# Fitting a nanobody to a helical face of cytochrome c

An aspartate, charged amid several nonpolar neighbours, lies on a helical face of cytochrome c from Enterovibrio. The nanobody examined here is modelled against that face. All structures and outcomes are computed, so each verdict reflects a predicted interface and not a measured affinity.

Target: MIKTTSFVSLSVAALLSVSAATASDFSSQVDARQSSFLSMADNLRQMKKLEDGSDSDWEQIKTLALENAKIMSELPVMFPEGSAQGSKSKDAVWSKWDKFESGLVSLGGEFDVMALAADEQNAKALKSAMKTADRSCKSCHRAFRAKW

Starting nanobody: QVQLVESGGGLVQAGGSLRLSCAASGRIKNFLIMGWFRQAPGKEREFVAAIFYSGGFTYYADSVKGRFTISRDNAKNTVYLQMNSLKPEDTAVYYCAASLQAPSTSLEYFEPDYWGQGTQVTVSS

This is the structural model for those sequences.
């Protein structure tokens, strides 16, 4: 009498990729906002160099200002709560979120003013908006950026 | 002279859609802020939506969020309001509005310097 014992081969192919308790990893968001601020600052520096320019300089100033307005409108999503670690951001960003976000929106509005000024070739309005943006950058750094 | 001309109003059944357009013409064609207000019979004029020159900043009244979309085409000096999922409560005269200046106190407060003559939107139940 042949008794076949069928061993059920258990395919343990359902490896749980261990969801190790994910430390909140915001490195991509931190990189994105740091790159965004660097791009914004570079664009503003270029606009200042072009400020006394020709019609072709006006078109380039307008392009750079529009880029910066878009950068500023996208920044709030790059600051998820808990993303201060590994960054230069103070915790005040999140504890004073309304003030921080309002500052980003206000600065973005100044870039929109620069774009319209360039479209109209209005050097006075452009220079005035650039000064306001510079004060906003300094104020935001003092309030929200750690020194180290 | 500055002129804002609305078009695209009309009669539509509840749940339907309309798209409003407003073309700017005259001495000033490009505005820092363009947007829409509306006034129903017997009510005060109310804010609907606004958009900045770059299109990166948009604002909506709570009553229209998720149903209405504002956009602009600066090459055509035109602002659009796409109105979806229309309700009888959306029945109003819709006014195009524009400003050359940012609001003095908050970007949530659109203070227009220029107004269109309005276009009627009627949503039947």
């Amino acid at each position: 009498m042949i008794k076949t014992t069928s061993f059920v081969s258990l395919s343990v192919a359902a490896l749980l990729s261990v969801s190790a308790a994910t430390a909140s990893d915001f490195s991509s968001q931190v990189d994105a906002r740091q790159s965004s601020f660097l791009s914004m600052a570079d664009n503003l520096r270029q606009m200042k160099k072009l400020e006394d320019g020709s019609d072709s300089d006006w078109e380039q100033i307008k392009t750079l200002a529009l880029e910066n307005a878009k950068i500023m409108s996208e920044l709030p999503v790059m600051f998820p709560e808990g993303s201060a670690q590994g960054s230069k951001s103070k915790d005040a960003v999140w504890s004073k979120w309304d003030k921080f976000e309002s500052g980003l929106v206000s600065l973005g509005g100044e870039f929109d003013v620069m774009a319209l000024a360039a479209d109209e070739q209005n050097a006075k309005a452009l220079k005035s908006a650039m000064k306001t943006a510079d004060r906003s950058c300094k104020s935001c750094h003092r309030a929200f950026r750690a020194k180290w | 002279q500055v002129q804002l001309v609305e078009s695209g109003g009309g009669l539509v059944q509840a749940g339907g859609s309309l798209r409003l357009s407003c073309a700017a013409s005259g001495r000033i064609k490009n505005f820092l802020i363009m947007g829409w207000f509306r006034q129903a019979p017997g009510k005060e004029r109310e804010f609907v939506a606004a958009i900045f020159y770059s299109g990166g900043f948009t604002y909506y009244a709570d009553s229209v969020k998720g149903r209405f979309t504002i956009s602009r085409d600066n090459a055509k000096n035109t602002v659009y309001l796409q109105m979806n999922s229309l309700k009888p409560e959306d029945t109003a005269v819709y006014y195009c509005a524009a400003s050359l200046q940012a609001p003095s106190t908050s970007l949530e407060y659109f203070e227009p310097d220029y107004w269109g003559q309005g276009t009627q939107v009627t949503v039947s139940s």

Numbering runs sequentially along each chain, without an antibody scheme, making the aspartate target D112. Around it lie binder L32 from CDR1 and F52, Y53 and S54 from CDR2. Every substitution is in the binder, and each mutant is made from and compared with the template, the best design so far.

## The aromatic residues of CDR2

Y53H replaces a tyrosine that rests against target L66, D112, A115 and L116. The mutant ranks far lower, and no reliable pose emerges. The smaller, more polar histidine probably covers this largely nonpolar patch poorly.

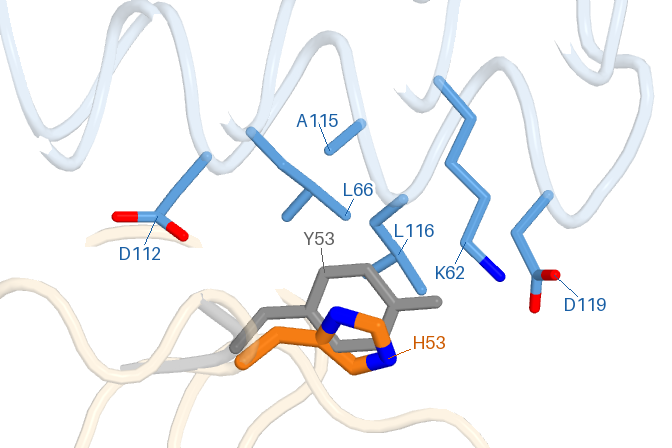
Y53H near target L66, D112, A115 and L116, with the old side chain gray, the new one orange and target residues blue. Only one of the repeated predictions is pictured each time, with dashes for its possible hydrogen bonds; only those that persist from model to model count as bonds in the text.

N30Q, Y53H and F57D change that tyrosine, an asparagine hydrogen-bonded to target D119, and a phenylalanine lying on target M72, S73, V105 and G108. Predicted binding is weaker. The placement is uncertain, so contacts cannot explain why the drop is smaller than with Y53H alone.

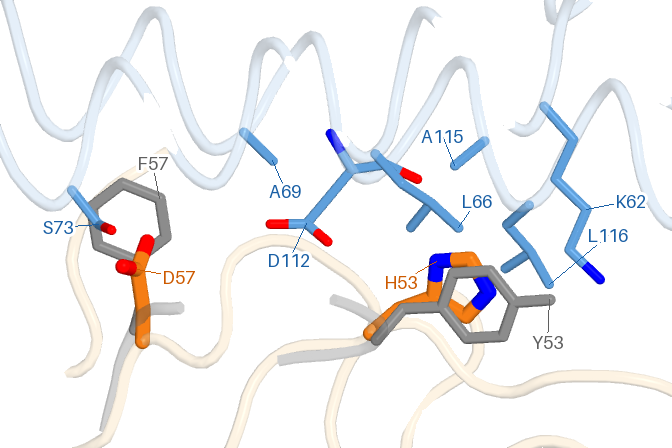
F57D and Y53H beside target L66, S73, D112 and L116.

F52N exchanges a ring touching target G109 and D112 for a small amide. This mutant ranks higher and becomes the template. N52 hydrogen-bonds to D112, while binder A102 reaches target G109 and binder P103 meets target V105 and G109. Binder F57 leaves target G108. An amide plausibly suits the carboxylate better than a ring does, and its size may let CDR3 approach.

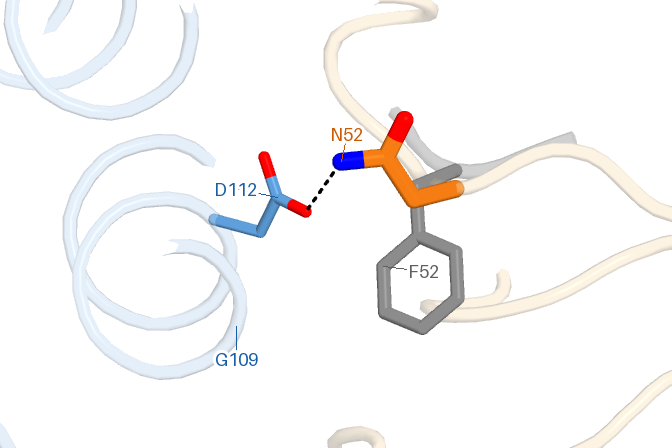
F52N beside target G109 and D112.

L32Y, Y53K and F57M alter the leucine on target D112, V113 and L116, the tyrosine on its nonpolar patch, and the phenylalanine on target M72, S73 and V105. The combination ranks far lower and cannot be placed with confidence. Lysine's charge may suit the patch badly, though its effect is not isolated.

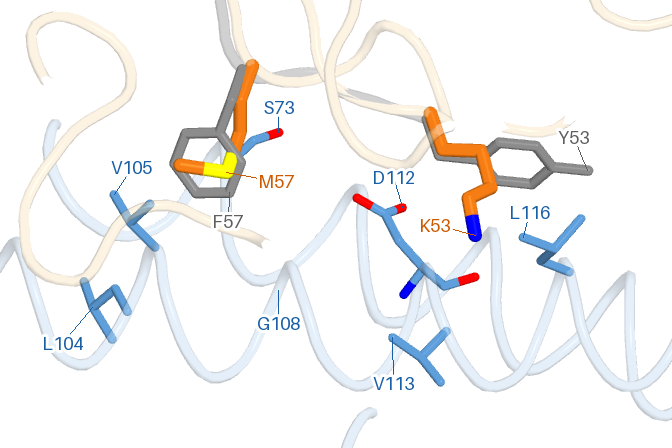
F57M and Y53K near target S73, V105, D112 and L116.

N52L, F57Y and S106T replace the amide bonded to target D112, the same phenylalanine, and a serine with no stable contact. The mutant is predicted to bind more weakly. Y57 adds hydrogen bonds to the backbone of target M72 and L104, and T106 touches target E101, but L52 merely rests against D112. Binder Y53 and A102 lose target L66 and G109, respectively. Giving up the bond to D112 may outweigh the gains.

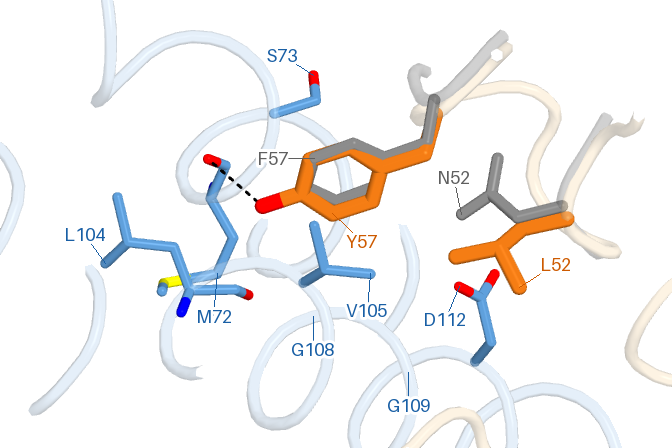
F57Y and N52L with target M72, L104, G109 and D112.

## The CDR2 turn and the neighbouring nonpolar patch

G56S adds a side chain where glycine only grazes target S73. It ranks lower. The serine brushes target A69, K70 and S73, while binder F57 loses target M72 and binder P103 loses target V105. Such light contact may not repay those losses.

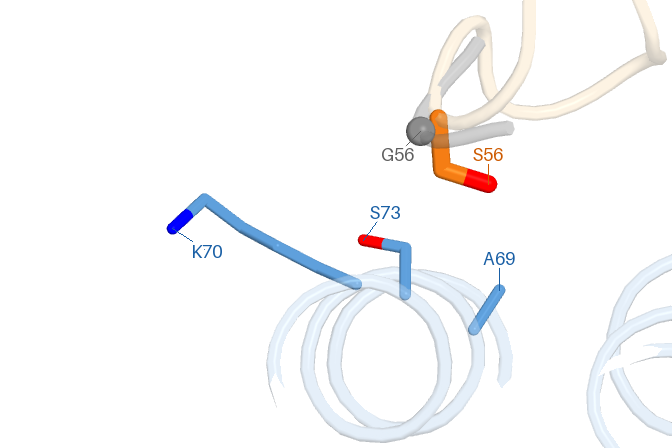
G56S facing target A69, K70 and S73.

G56M puts a long, flexible side chain at the same spot by target S73. Predicted binding is much weaker, with no dependable pose. Methionine may be too long for the space beside the helix.

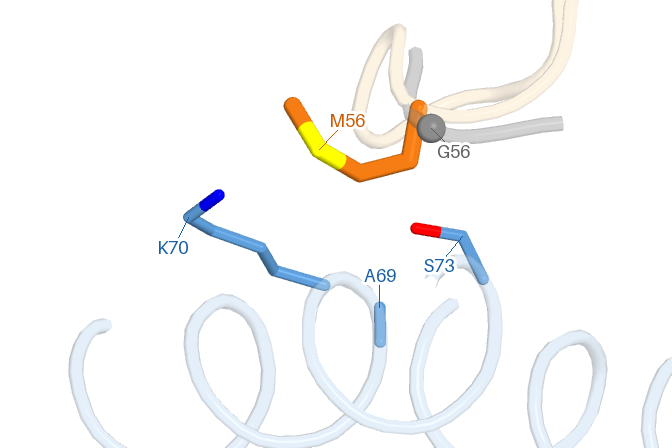
G56M near target A69, K70 and S73.

Y53Q, F57Q and S104T change the rings lying against target L116 and V105, respectively, and a serine that skims target S102 and S106. This mutant ranks far lower, and its position is unresolved. Loss of nonpolar packing is a likely cause, but the substitutions cannot be separated.

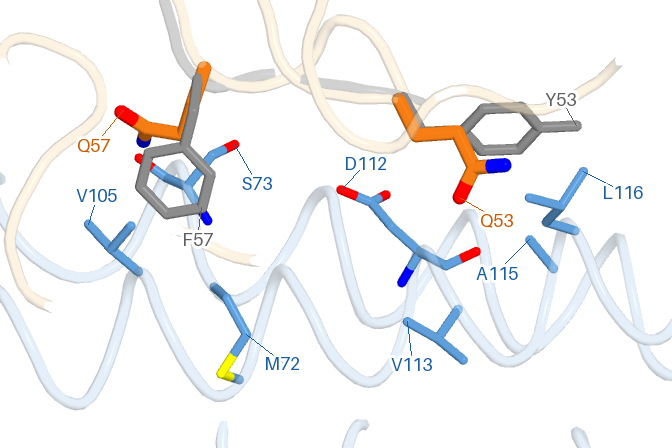
Y53Q and F57Q beside target S73, V105, A115 and L116.

G56T places a short, branched side chain where glycine grazes target S73. The ranking is essentially unchanged, and the template keeps glycine. Threonine settles against target A69, K70 and S73, and binder Y53 gains a hydrogen bond to target D119. The contacts lost with G56S disappear here too, so these gains perhaps offset them.

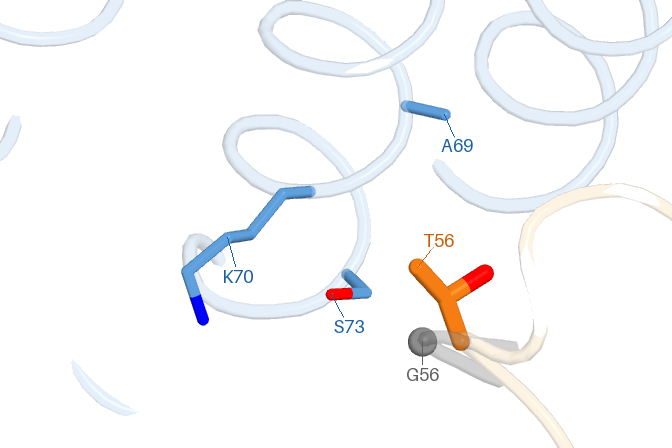
G56T with target A69, K70 and S73.

Y53R, F57R and S104N put arginines in place of the rings on target L116 and V105, and an amide in place of the serine near target S102 and S106. The result ranks far lower and yields no trustworthy pose. Flexible, charged side chains probably replace the rings poorly.

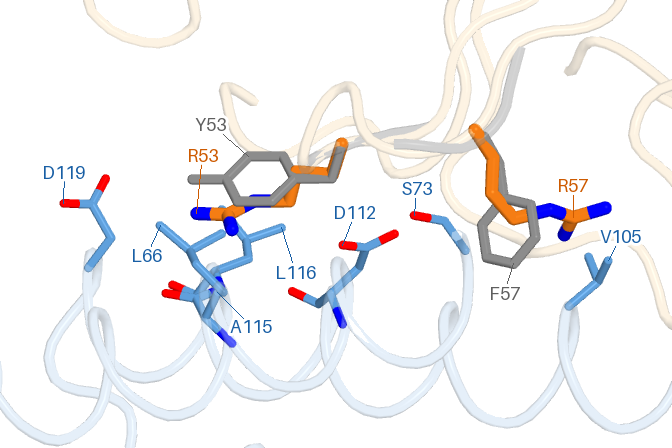
Y53R and F57R near target S73, V105, D112 and L116.

L32Y, Y53L and P103I alter both residues that share target D112 and L116, plus the proline on target V105 and G109. The mutant is predicted to bind much more weakly, with no settled arrangement. Nonpolar character alone may be insufficient at position 53, although either accompanying substitution could be responsible.

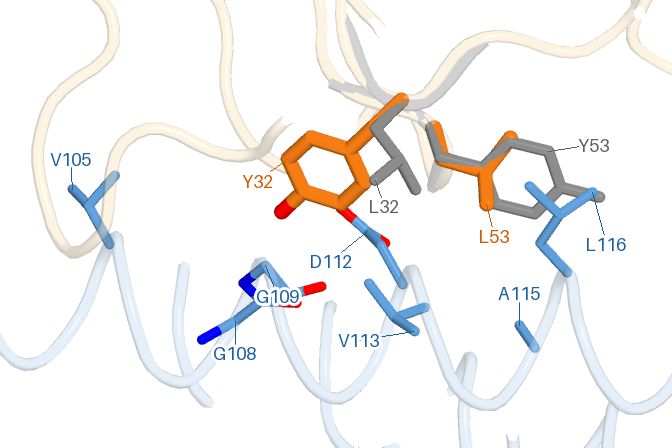
Y53L and L32Y beside target D112, V113, A115 and L116.

## Around target D112

S54G removes the side chain of a serine that hydrogen-bonds to target D112 through both hydroxyl and backbone. The mutant ranks about level with the template and is not carried forward. Glycine keeps the backbone bond, suggesting that the hydroxyl adds little here.

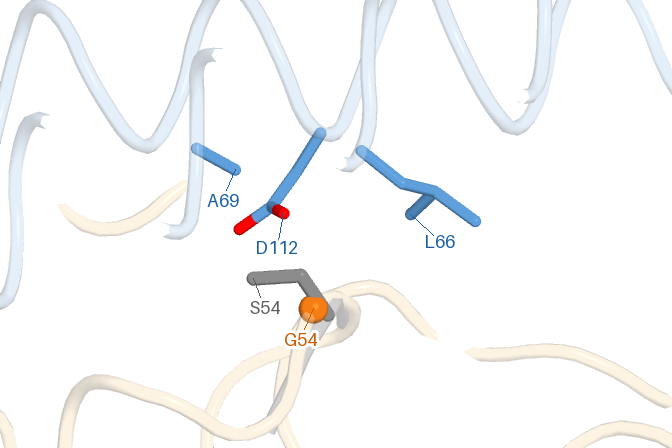
S54G with target L66, A69 and D112.

Y53R, on its own, replaces the ring on target L66, D112, A115 and L116. It ranks far lower, and the nanobody has no reliable placement. Even with an aspartate nearby, positive charge apparently cannot make up for tyrosine's broad packing surface.

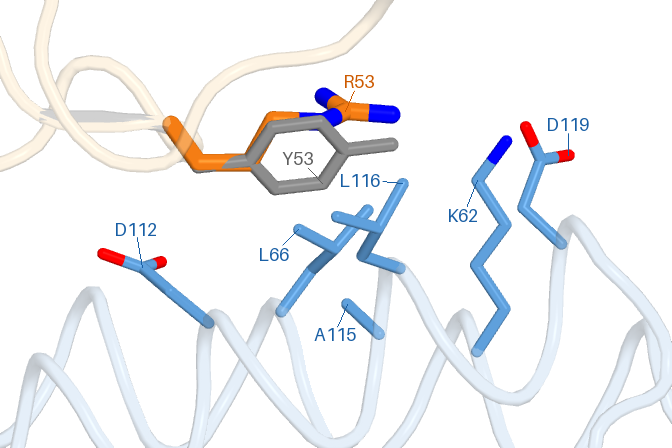
Y53R near target L66, D112, L116 and D119.

N52G, Y53R and F57T remove the amide bonded to target D112 and the rings on target L116 and V105. Binding is expected to be much weaker. No clear pose is available to apportion the loss, but Y53R alone already causes a large drop.

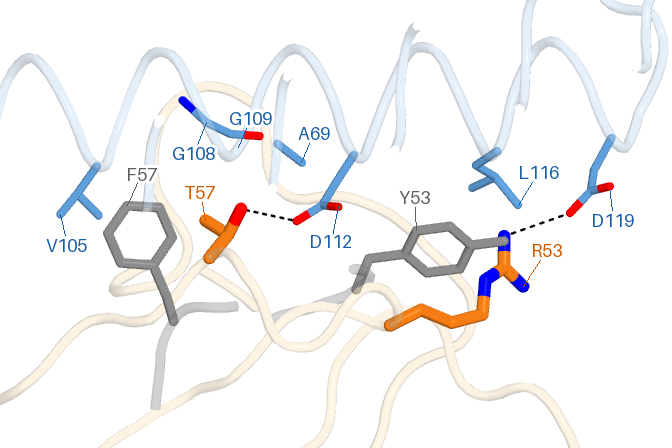
Y53R and F57T beside target A69, V105, D112 and L116.

## The CDR1 edge and the flanks of CDR2

N30G removes an asparagine that, in the current template, leans on target L116. The mutant ranks higher and is adopted as the template. Glycine only brushes L116, while binder K29 now lies against target E120. Added backbone freedom may let CDR1 settle more comfortably.

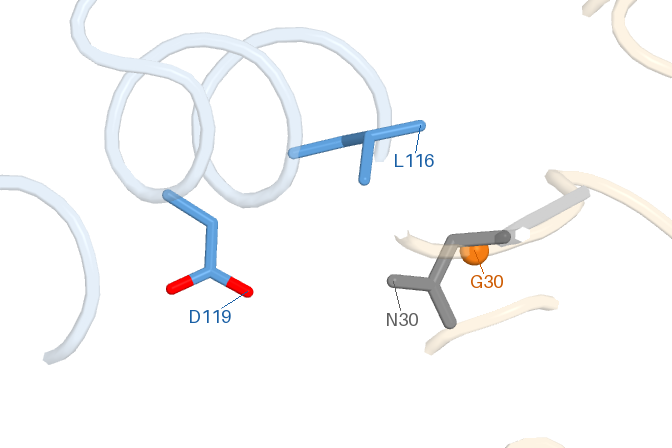
N30G near target L116 and D119.

S54T, G56S and F57L change the serine bonded to target D112, the glycine by target S73, and the ring now on target M72, S73, L104 and V105. Predicted binding is tighter, and all three pass into the template. T54 keeps the bonds to D112 and packs against target L66, A69 and D112. S56 touches A69 and bonds through its backbone to S73, on which L57 also rests. Binder N52 adds packing with D112, while binder K29, Y53 and P103 lose their packing with target E120, L66 and V105, respectively.

Threonine's extra methyl group plausibly fills space beside the helix. Since G56S alone ranks lower, its effect seems to depend on its surroundings, and no single substitution can take the credit.

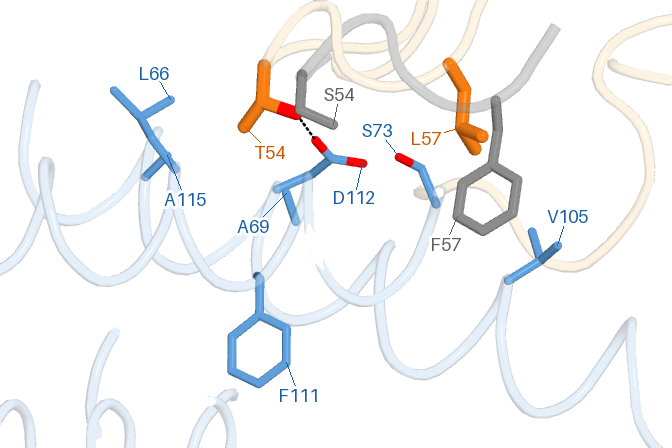
S54T and F57L with target L66, A69, S73 and D112.

T54P, S56A and S104G replace residues that hydrogen-bond to target D112, S73 and S106, respectively, the latter two through their backbones. The mutant ranks far lower, without a credible pose. Proline has neither a backbone NH nor a hydroxyl to offer D112, a possible cause that this combination does not isolate.

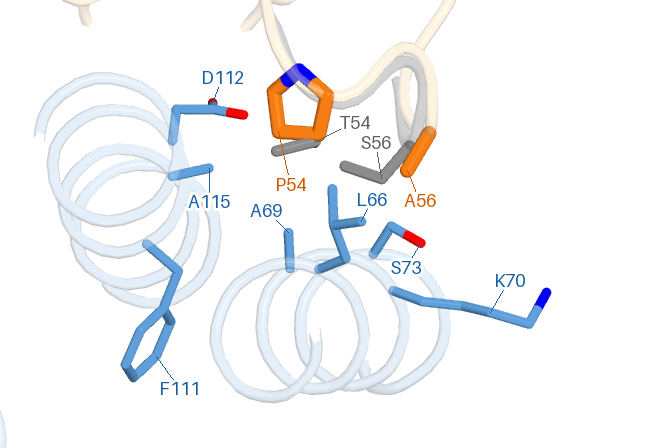
T54P and S56A near target L66, A69, S73 and D112.

K29S, Q101R and T105G change a lysine just reaching target E120, a glutamine with no lasting contact, and a threonine skimming target S102 and V105. This mutant is predicted to bind more tightly and becomes the template. S29 packs against E120 and hydrogen-bonds to it, whereas R101 finds no stable partner and G105 only grazes V105. The new bond may help, but the CDR3 substitutions could also contribute.

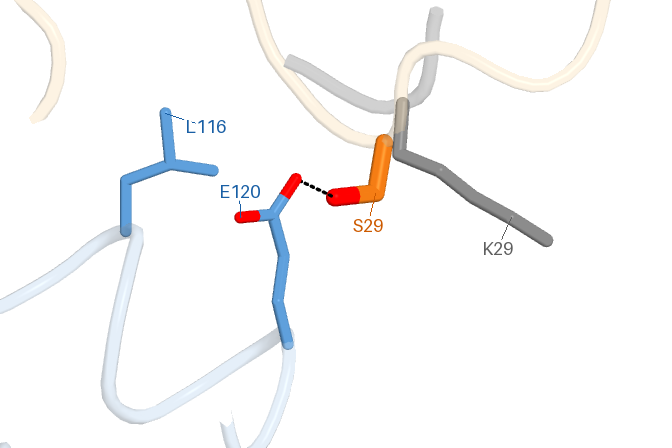
K29S beside target L116 and E120.

## The assembled interface

This last template is the best design overall. It carries K29S, N30G, F52N, S54T, G56S, F57L, Q101R and T105G, ranks far higher than the start, and has a confidently predicted interface.

Final nanobody: QVQLVESGGGLVQAGGSLRLSCAASGRISGFLIMGWFRQAPGKEREFVAAINYTGSLTYYADSVKGRFTISRDNAKNTVYLQMNSLKPEDTAVYYCAASLRAPSGSLEYFEPDYWGQGTQVTVSS

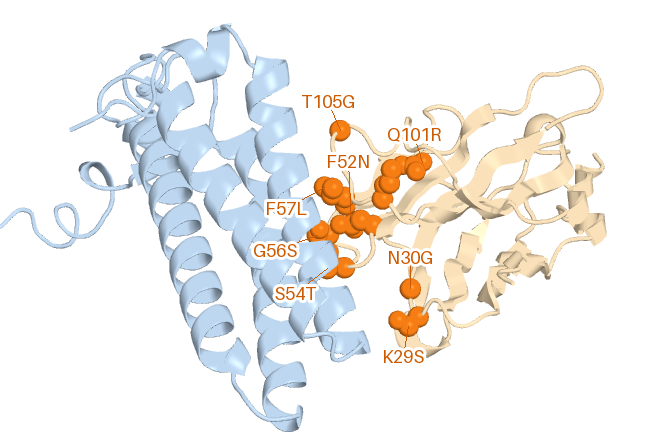
The final complex, with the target pale blue, the binder pale orange and side chains that differ from the start shown as orange spheres.

The predictions favor a binder that gives target D112 hydrogen-bond donors and covers the nonpolar surface around it. A small amide at binder position 52 and the backbone at 54 supply the bonds, with threonine at 54 adding a hydroxyl and packing. Leucine at 32 covers target V113 and L116. Tyrosine at 53 covers target A115 and L116 and bonds to target D119.

At the edges, the predictions favor compact residues: glycine at 30 and, within the combinations tested, serine at 29 facing target E120 and serine at 56 with leucine at 57 beside target S73. Binder A102 adds a small CDR3 contact on target G109. They disfavor replacing Y53, putting a large nonpolar group at 52 or a long side chain at 56 and, less certainly, placing proline at 54.